Target, isopentenyl phosphate kinase from Embryophyta (possibly one domain of it): MEGVQPKSDPNPNPLDAPPPAPVVTRSLQTPLRCIVKLGGAAITNKYELESINEANLSSVCEQLREAMMPQIEKGIGMDWSRRNGNEIELGDISKIGESSVDGLNSNFIVVHGAGSFGHFQASKSGVHKGGLHSPLVQAGFVATRISVTSLNLAIVRALARGGIPAVGMPPFACGWSTRQRDIASADASQIMDSLLAGFVPVLHGDAVLDHALDCTILSGDVIIRHLAEQLTPKYVIFLTDVHGVYDRPPSDPDAVLLKEIVVKEDGSWTVVEPDLLQAEKGVEITVAAHDTTGGMEAKISEAAIIAKLGIDVYITKVGTEHSLRALKGQVHENPDDWLGTIIRSDK
Starting binder, the first baseline: MSALYLRLRRLGFDSDEDRLEFYKQDLAINERRLQRAVAKYGSTKPSSKDYRANFAELVEKLLDFVGVAWLMRNIAAKVAGEEPKDELDF

The structures here are modelled, and every gain, loss or absence of change is a computed estimate, not a measurement.

### Trial 1: Leu8Asp

Q: Leu8 lies on the binder's helix 1 and has no steady contact with the target. What happens when this greasy side chain becomes a charged one in the swap Leu8Asp?

A: Predicted affinity is higher, so Leu8Asp is carried forward into the baseline. Asp8 does not touch the target either. Nearby on helix 1, the binder's Tyr5 now contacts the target's Glu48 and makes a hydrogen bond to the backbone of Leu49. A likely reason is that a charged residue suits an exposed helix position better than leucine does, though the direct contacts of residue 8 cannot show this.

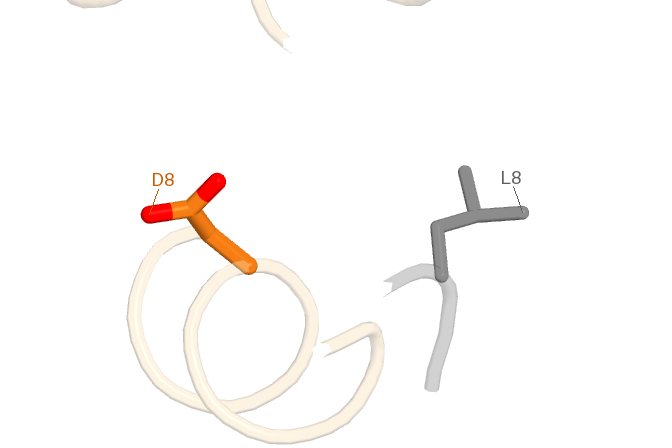
Close-up of Leu8Asp, with the old binder laid onto the new pose: the old side chain is gray and the new one orange, while the target, blue in these views, has no residue close enough to be drawn. Only one of the repeated predictions is pictured each time, with dashes for its possible hydrogen bonds; some don't hold up in repeat predictions, and the text doesn't count them.

### Trial 2: Tyr51Arg

Q: Tyr51 sits on helix 3 of the binder, without a steady target contact. Does the swap Tyr51Arg, which trades an aromatic ring for a positive charge, matter?

A: It is predicted to be harmless, and the baseline stays as it is. Arg51 finds no steady partner on the target. Elsewhere, the binder's Tyr41 loses its hydrogen bond to the target's Gln138, yet the overall prediction hardly moves. The simplest inference is that position 51 lies too far from the target for its chemistry to count for much.

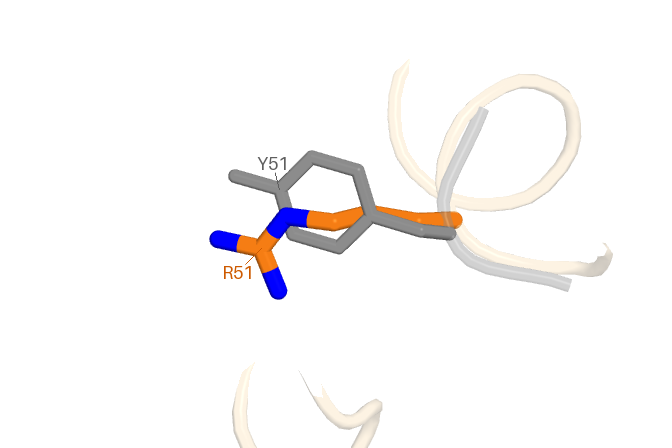
Close-up of Tyr51Arg, with no target residue close enough to be drawn.

### Trial 3: Glu83Thr with Phe90Arg

Q: Two swaps in the binder's C-terminal loop come together. Glu83 forms a salt bridge with the target's Lys46 and a hydrogen bond to Tyr47. Phe90 lies among Ala114, Gly118, His119, Ala122, Thr144, Val148, Gly205, Ile217 and Ser219 of the target, and its backbone bonds to that of Ala114. What do Glu83Thr and Phe90Arg do as a pair?

A: The modelled interface deteriorates badly, and neither swap is kept. Thr83 touches only the target's Thr292, while Arg90 has no steady contact at all. Phe90 had many nonpolar neighbors, and a charged side chain probably fits poorly among them. Since the swaps arrive together, this trial alone cannot divide the loss between them.

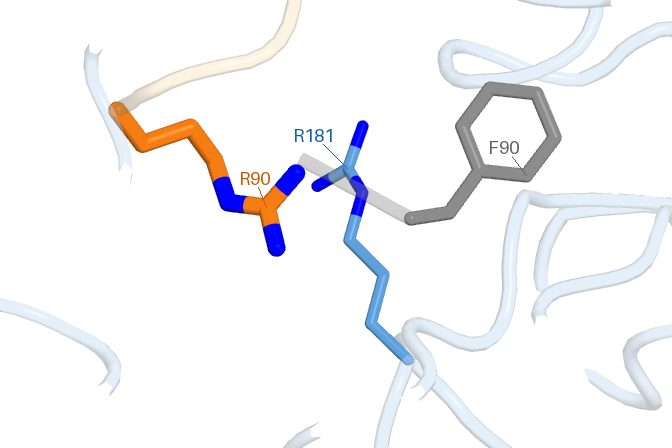
Close-up of Phe90Arg, with the old binder laid onto the new pose and the target's Arg181 drawn.

### Trial 4: Val38Thr

Q: On helix 2, the binder's Val38 rests against the target's Pro135 and Leu136. Threonine is similar in size but carries a hydroxyl group. How does Val38Thr fare?

A: The candidate comes out level with the baseline in silico, which therefore does not change. Thr38 keeps both contacts, with Pro135 and Leu136. The similar size of the two side chains probably explains why so little is lost, even though the new one is more polar.

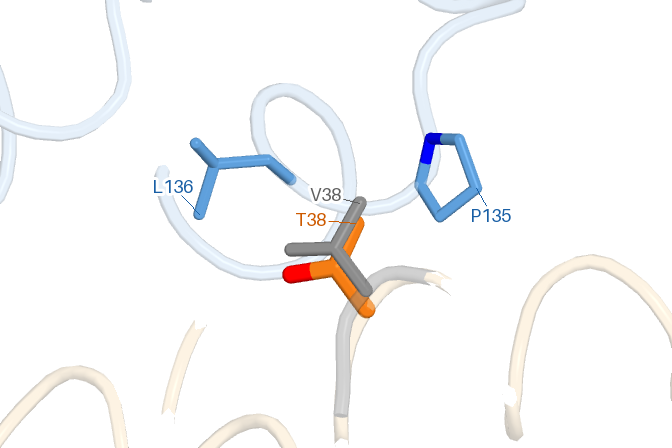
Close-up of Val38Thr, with the target's Pro135 and Leu136 drawn.

### Trial 5: Phe55Leu

Q: Phe55, on helix 3 of the binder, contacts Gln138, Ala139 and Val142 of the target. Can leucine, also nonpolar but smaller and without a ring, take its place in Phe55Leu?

A: The predicted effect is strongly negative, and phenylalanine stays in the baseline. Leu55 makes no steady contact with the target. The binder's Tyr5 and Tyr41 also lose contacts, including the hydrogen bond from Tyr41 to Gln138. Leucine's smaller size is the likely reason it fails to replace the ring: being nonpolar does not seem to be enough here.

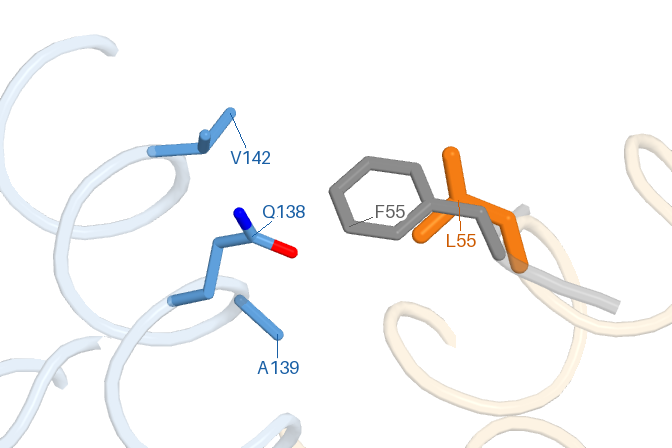
Close-up of Phe55Leu, with the target's Gln138, Ala139 and Val142 drawn.

### Trial 6: Tyr41Phe with Ala69Ser

Q: Tyr41, on helix 2, touches the target's Pro135 and hydrogen-bonds to Gln138. Ala69, on helix 3, sits against Phe120. What follows from Tyr41Phe, which removes a hydroxyl, combined with Ala69Ser, which adds one?

A: This candidate underperforms the baseline by a wide margin in silico, and both swaps are dropped. Phe41 has no steady target contact, whereas Ser69 still meets Phe120. The binder's Leu27 and Glu31 pick up contacts with Leu136, without rescuing the prediction. Phenylalanine cannot make tyrosine's hydroxyl hydrogen bond, but Tyr51Arg also lost that bond at no predicted cost, so the contacts do not fully explain the size of this drop.

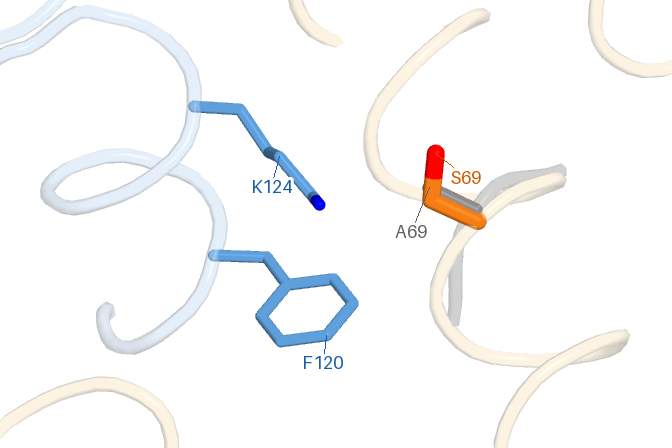
Close-up of Ala69Ser, with the target's Phe120 and Lys124 drawn.

### Trial 7: Pro84Val

Q: Pro84, in the binder's C-terminal loop, lies against Lys46 and Tyr47 of the target. What does Pro84Val do, replacing a rigid residue with another nonpolar one?

A: Predicted affinity is about the same, and proline remains in the baseline. Val84 holds on to Lys46 but not Tyr47, and neighboring Glu83 loses its hydrogen bond to Tyr47. A plausible reading is that a modest nonpolar side chain is sufficient at this spot.

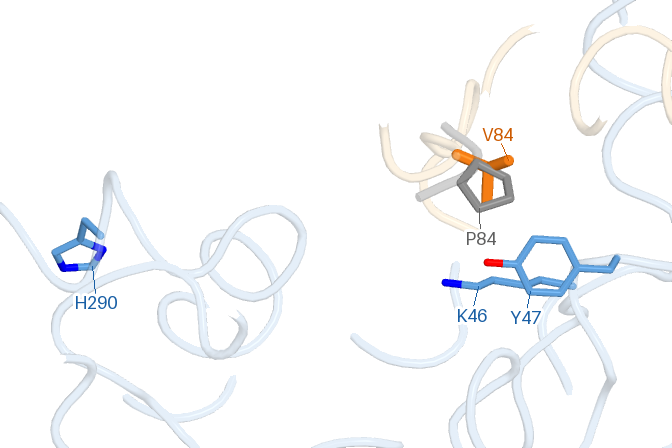
Close-up of Pro84Val, with the target's Lys46, Tyr47 and His290 drawn.

### Trial 8: Glu83Ala

Q: Glu83 appears again, this time alone. In the baseline it pairs with the target's Lys46 and hydrogen-bonds to Tyr47. What does Glu83Ala, which removes both possibilities, cost?

A: Very little: the swap is predicted to be harmless, though it is not adopted. Ala83 has no steady contact with the target. The salt bridge looks important on paper but seems to add little to the computed affinity. This also makes Phe90Arg the likelier source of most of the harm in the earlier pair, although threonine at position 83 is never tested alone.

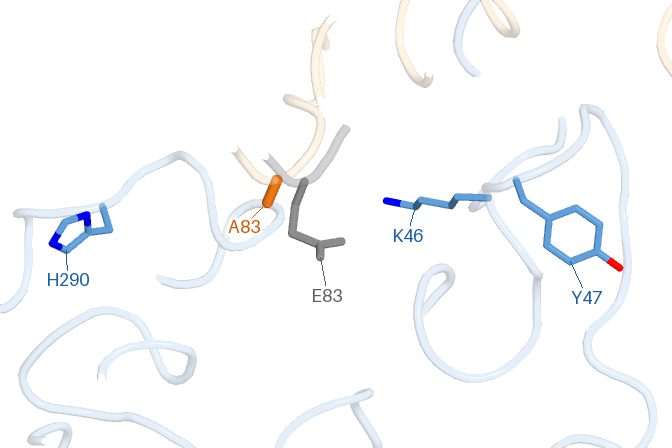
Close-up of Glu83Ala, with the target's Lys46, Tyr47 and His290 drawn.

### Trial 9: Ala69Ser

Q: Ala69Ser now stands by itself. The alanine, on helix 3, touches the target's Phe120. Does the added hydroxyl matter?

A: The prediction is essentially unchanged, and so is the baseline. Ser69 keeps the contact with Phe120, as might be expected from two small side chains. Because this swap is neutral alone, suspicion for the earlier double candidate falls on Tyr41Phe, though that swap is not isolated.

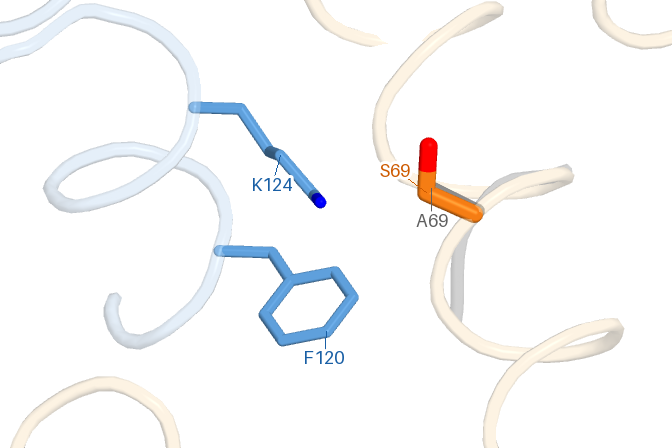
Close-up of Ala69Ser, with the target's Phe120 and Lys124 drawn.

### Trial 10: Pro84Thr

Q: Back at Pro84, beside the target's Lys46 and Tyr47, the new residue is now polar. How does Pro84Thr compare?

A: It neither helps nor hurts noticeably in the prediction, and the baseline stands. Thr84 keeps only a marginal contact with Lys46, and the binder's Asn74 loses its contacts with Tyr47, including a hydrogen bond to that residue's backbone. With valine and threonine both tolerated, position 84 seems undemanding.

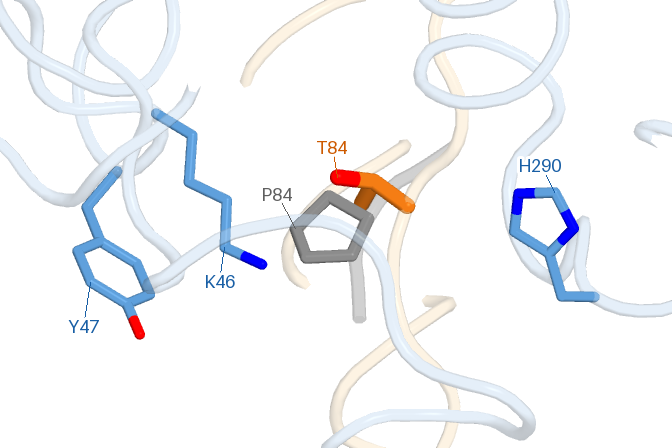
Close-up of Pro84Thr, with the target's Lys46, Tyr47 and His290 drawn.

### Trial 11: Gly12Thr with Leu63Glu

Q: Gly12, in a loop, has no steady target contact. Leu63, on helix 3, makes only marginal ones with the target's Gln121 and Ala143. What is the joint effect of Gly12Thr and Leu63Glu?

A: The candidate outperforms the baseline in silico, so both swaps are carried forward alongside Leu8Asp. Thr12 still touches nothing on the target. Glu63 contacts Gln121 and hydrogen-bonds to it, despite lying near the like charge of Glu50. The binder's Arg9 also gains a salt bridge with Glu48. A polar side chain probably suits Gln121 better than leucine does, but the gain belongs to the pair, and its division is unknown.

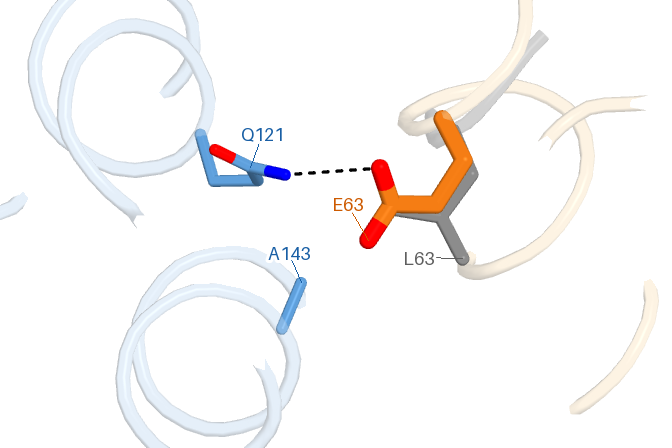
Close-up of Leu63Glu, with the target's Gln121 and Ala143 drawn.

### Trial 12: Glu87Ser with Leu88Val

Q: Two neighbors in the C-terminal loop change together. Glu87 forms a salt bridge with the target's Lys124, hydrogen-bonds to Ser123 and touches Phe120. Leu88 contacts His119, Ala122, Ser123 and His128. The backbones of both also hydrogen-bond to His119. What do Glu87Ser and Leu88Val do?

A: Predicted affinity is lower, and the baseline keeps Glu87 and Leu88. Ser87 has no steady target contact, and Val88 retains only His119. Serine lacks the charge to pair with Lys124, and valine is smaller than leucine; either change could contribute, and the trial does not separate them.

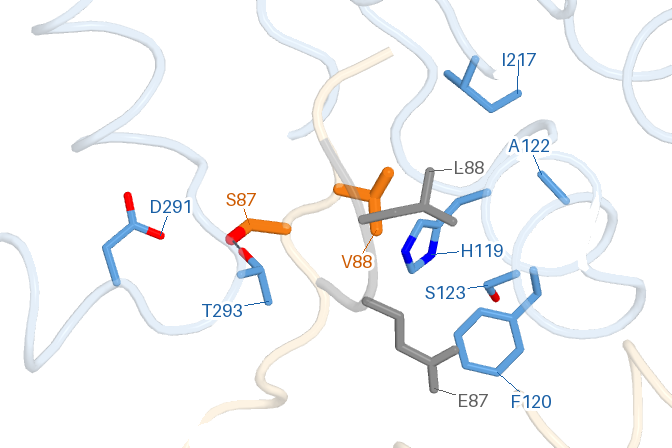
Close-up of Leu88Val and Glu87Ser, with the target's His119, Phe120, Ala122, Ser123, Ile217, Asp291 and Thr293 drawn.

### Trial 13: Gly67Gln

Q: Gly67, on helix 3, only just meets the target's Leu49. Does a longer, polar side chain gain anything in Gly67Gln?

A: The swap is predicted to be harmful, and glycine stays. Gln67 does make a fuller contact with Leu49, but Arg9 loses its salt bridge with Glu48, and Val66 its contact with Lys124. Perhaps the bulkier side chain crowds a tight spot; the contacts alone do not settle it.

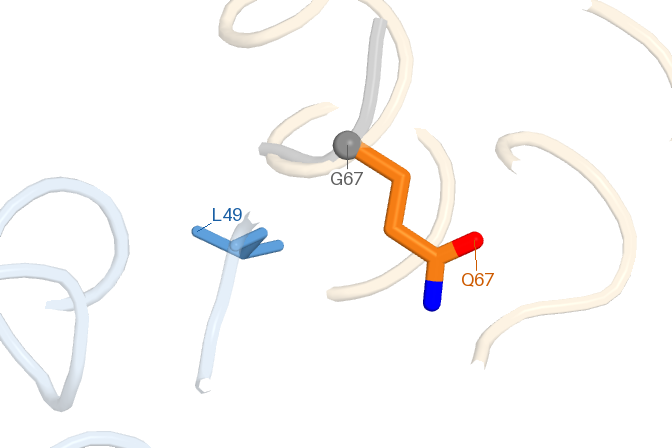
Close-up of Gly67Gln, with the target's Leu49 drawn.

### Trial 14: Phe55Leu

Q: Phe55Leu returns, now on the updated baseline, where Phe55 contacts the target's Ala139 and Val142. Does the new background change the answer?

A: No, the modelled interface deteriorates again, though less severely than before, and Phe55 is retained. Leu55 once more has no steady target contact. The repeat supports the inference that leucine is too small to do the work of the aromatic ring.

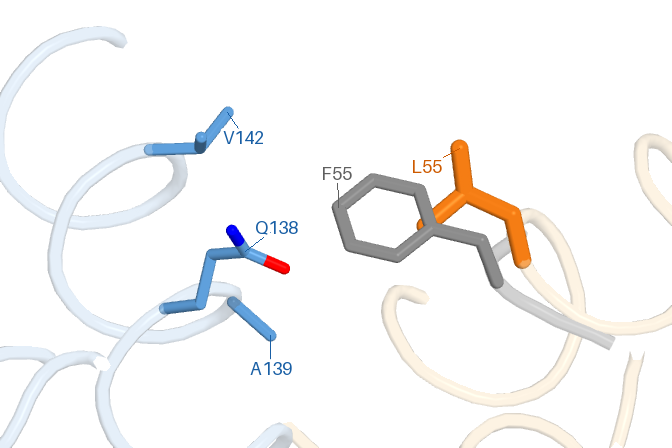
Close-up of Phe55Leu, with the target's Gln138, Ala139 and Val142 drawn.

### Trial 15: Phe90Val

Q: Phe90 now contacts Ala114, His119, Thr144, Val148, Gly205, Asp206 and Ile217 of the target, and its backbone bonds to that of Gly220. What if the side chain shrinks but stays nonpolar, as in Phe90Val?

A: Predicted affinity barely shifts, and the baseline keeps phenylalanine. Val90 touches only Ala114, Gly205 and Ile217, with its backbone now bonded to that of Ala114. Staying nonpolar probably matters more here than filling all the space, which fits the poor showing of the pair containing Phe90Arg.

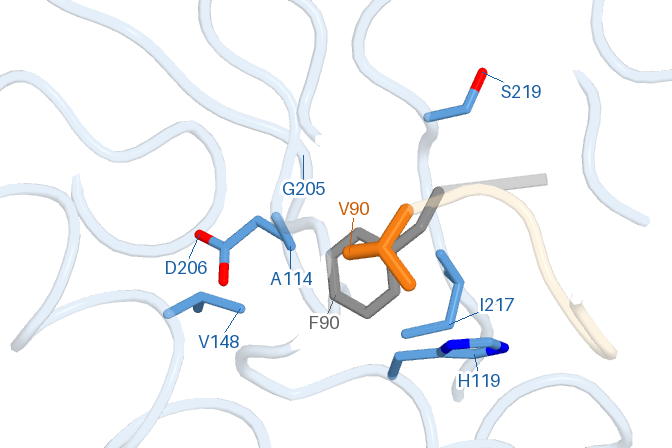
Close-up of Phe90Val, with the target's Ala114, His119, Val148, Gly205, Asp206, Ile217 and Ser219 drawn.

### Trial 16: Arg73Tyr

Q: Arg73, on helix 3, hydrogen-bonds through its side chain to the backbone of the target's Lys46 and lies against Phe120. Can an aromatic residue stand in for it in Arg73Tyr?

A: The predicted effect is strongly negative, and arginine stays. Tyr73 keeps Phe120 but not the bond to Lys46. Although the binder's Trp70 gains a bond to that same backbone, Asn74 loses its own to Tyr47, and Glu83 its salt bridge with Lys46. Tyrosine lacks arginine's charge and length, which probably matters here.

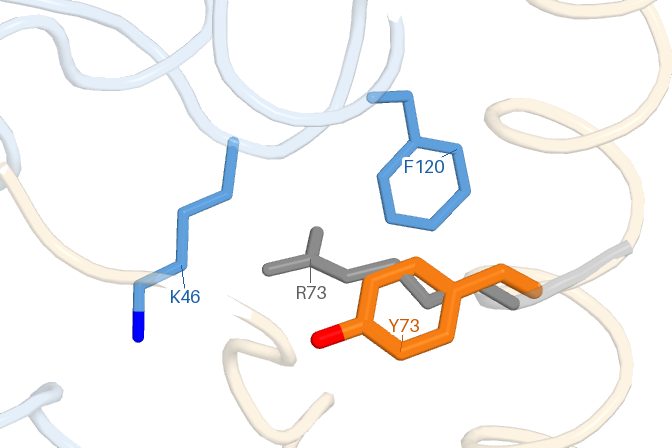
Close-up of Arg73Tyr, with the target's Lys46 and Phe120 drawn.

### The final design

The overall best is the starting binder with Leu8Asp, Gly12Thr and Leu63Glu, and its predicted affinity is far higher than the start's.

Final binder: MSALYLRDRRLTFDSDEDRLEFYKQDLAINERRLQRAVAKYGSTKPSSKDYRANFAELVEKLEDFVGVAWLMRNIAAKVAGEEPKDELDF

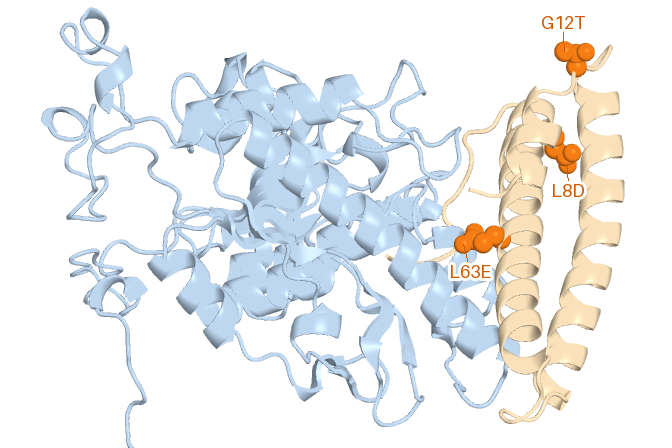
The whole final complex, with the target in pale blue, the binder in pale orange and the side chains that differ from the start as orange spheres.

### What this target wants from a binder

The predictions favor a large aromatic at position 55, against Ala139 and Val142: leucine fails there twice. They favor arginine at 73, near Lys46 and Phe120, over tyrosine. Position 90 wants a nonpolar side chain; valine serves about as well as phenylalanine, while arginine fails in a pair. Glu87 and Leu88 are best kept together, since their joint replacement is harmful, and Tyr41 deserves caution, although its swap is never tested alone.

Other positions are forgiving. Val38, Tyr51, Ala69, Glu83 and Pro84 each accept at least one swap with little predicted change, so a visible contact, even a salt bridge, is no proof of importance. Gly67 is better left small than replaced by glutamine.

The predicted gains come from polar or charged residues where leucine or glycine had little or no hold on the target: aspartate at 8, and threonine at 12 together with glutamate at 63, the last beside Gln121. What to avoid is a charge in the nonpolar surroundings of position 90, a shortened side chain at 55, and the loss of arginine at 73.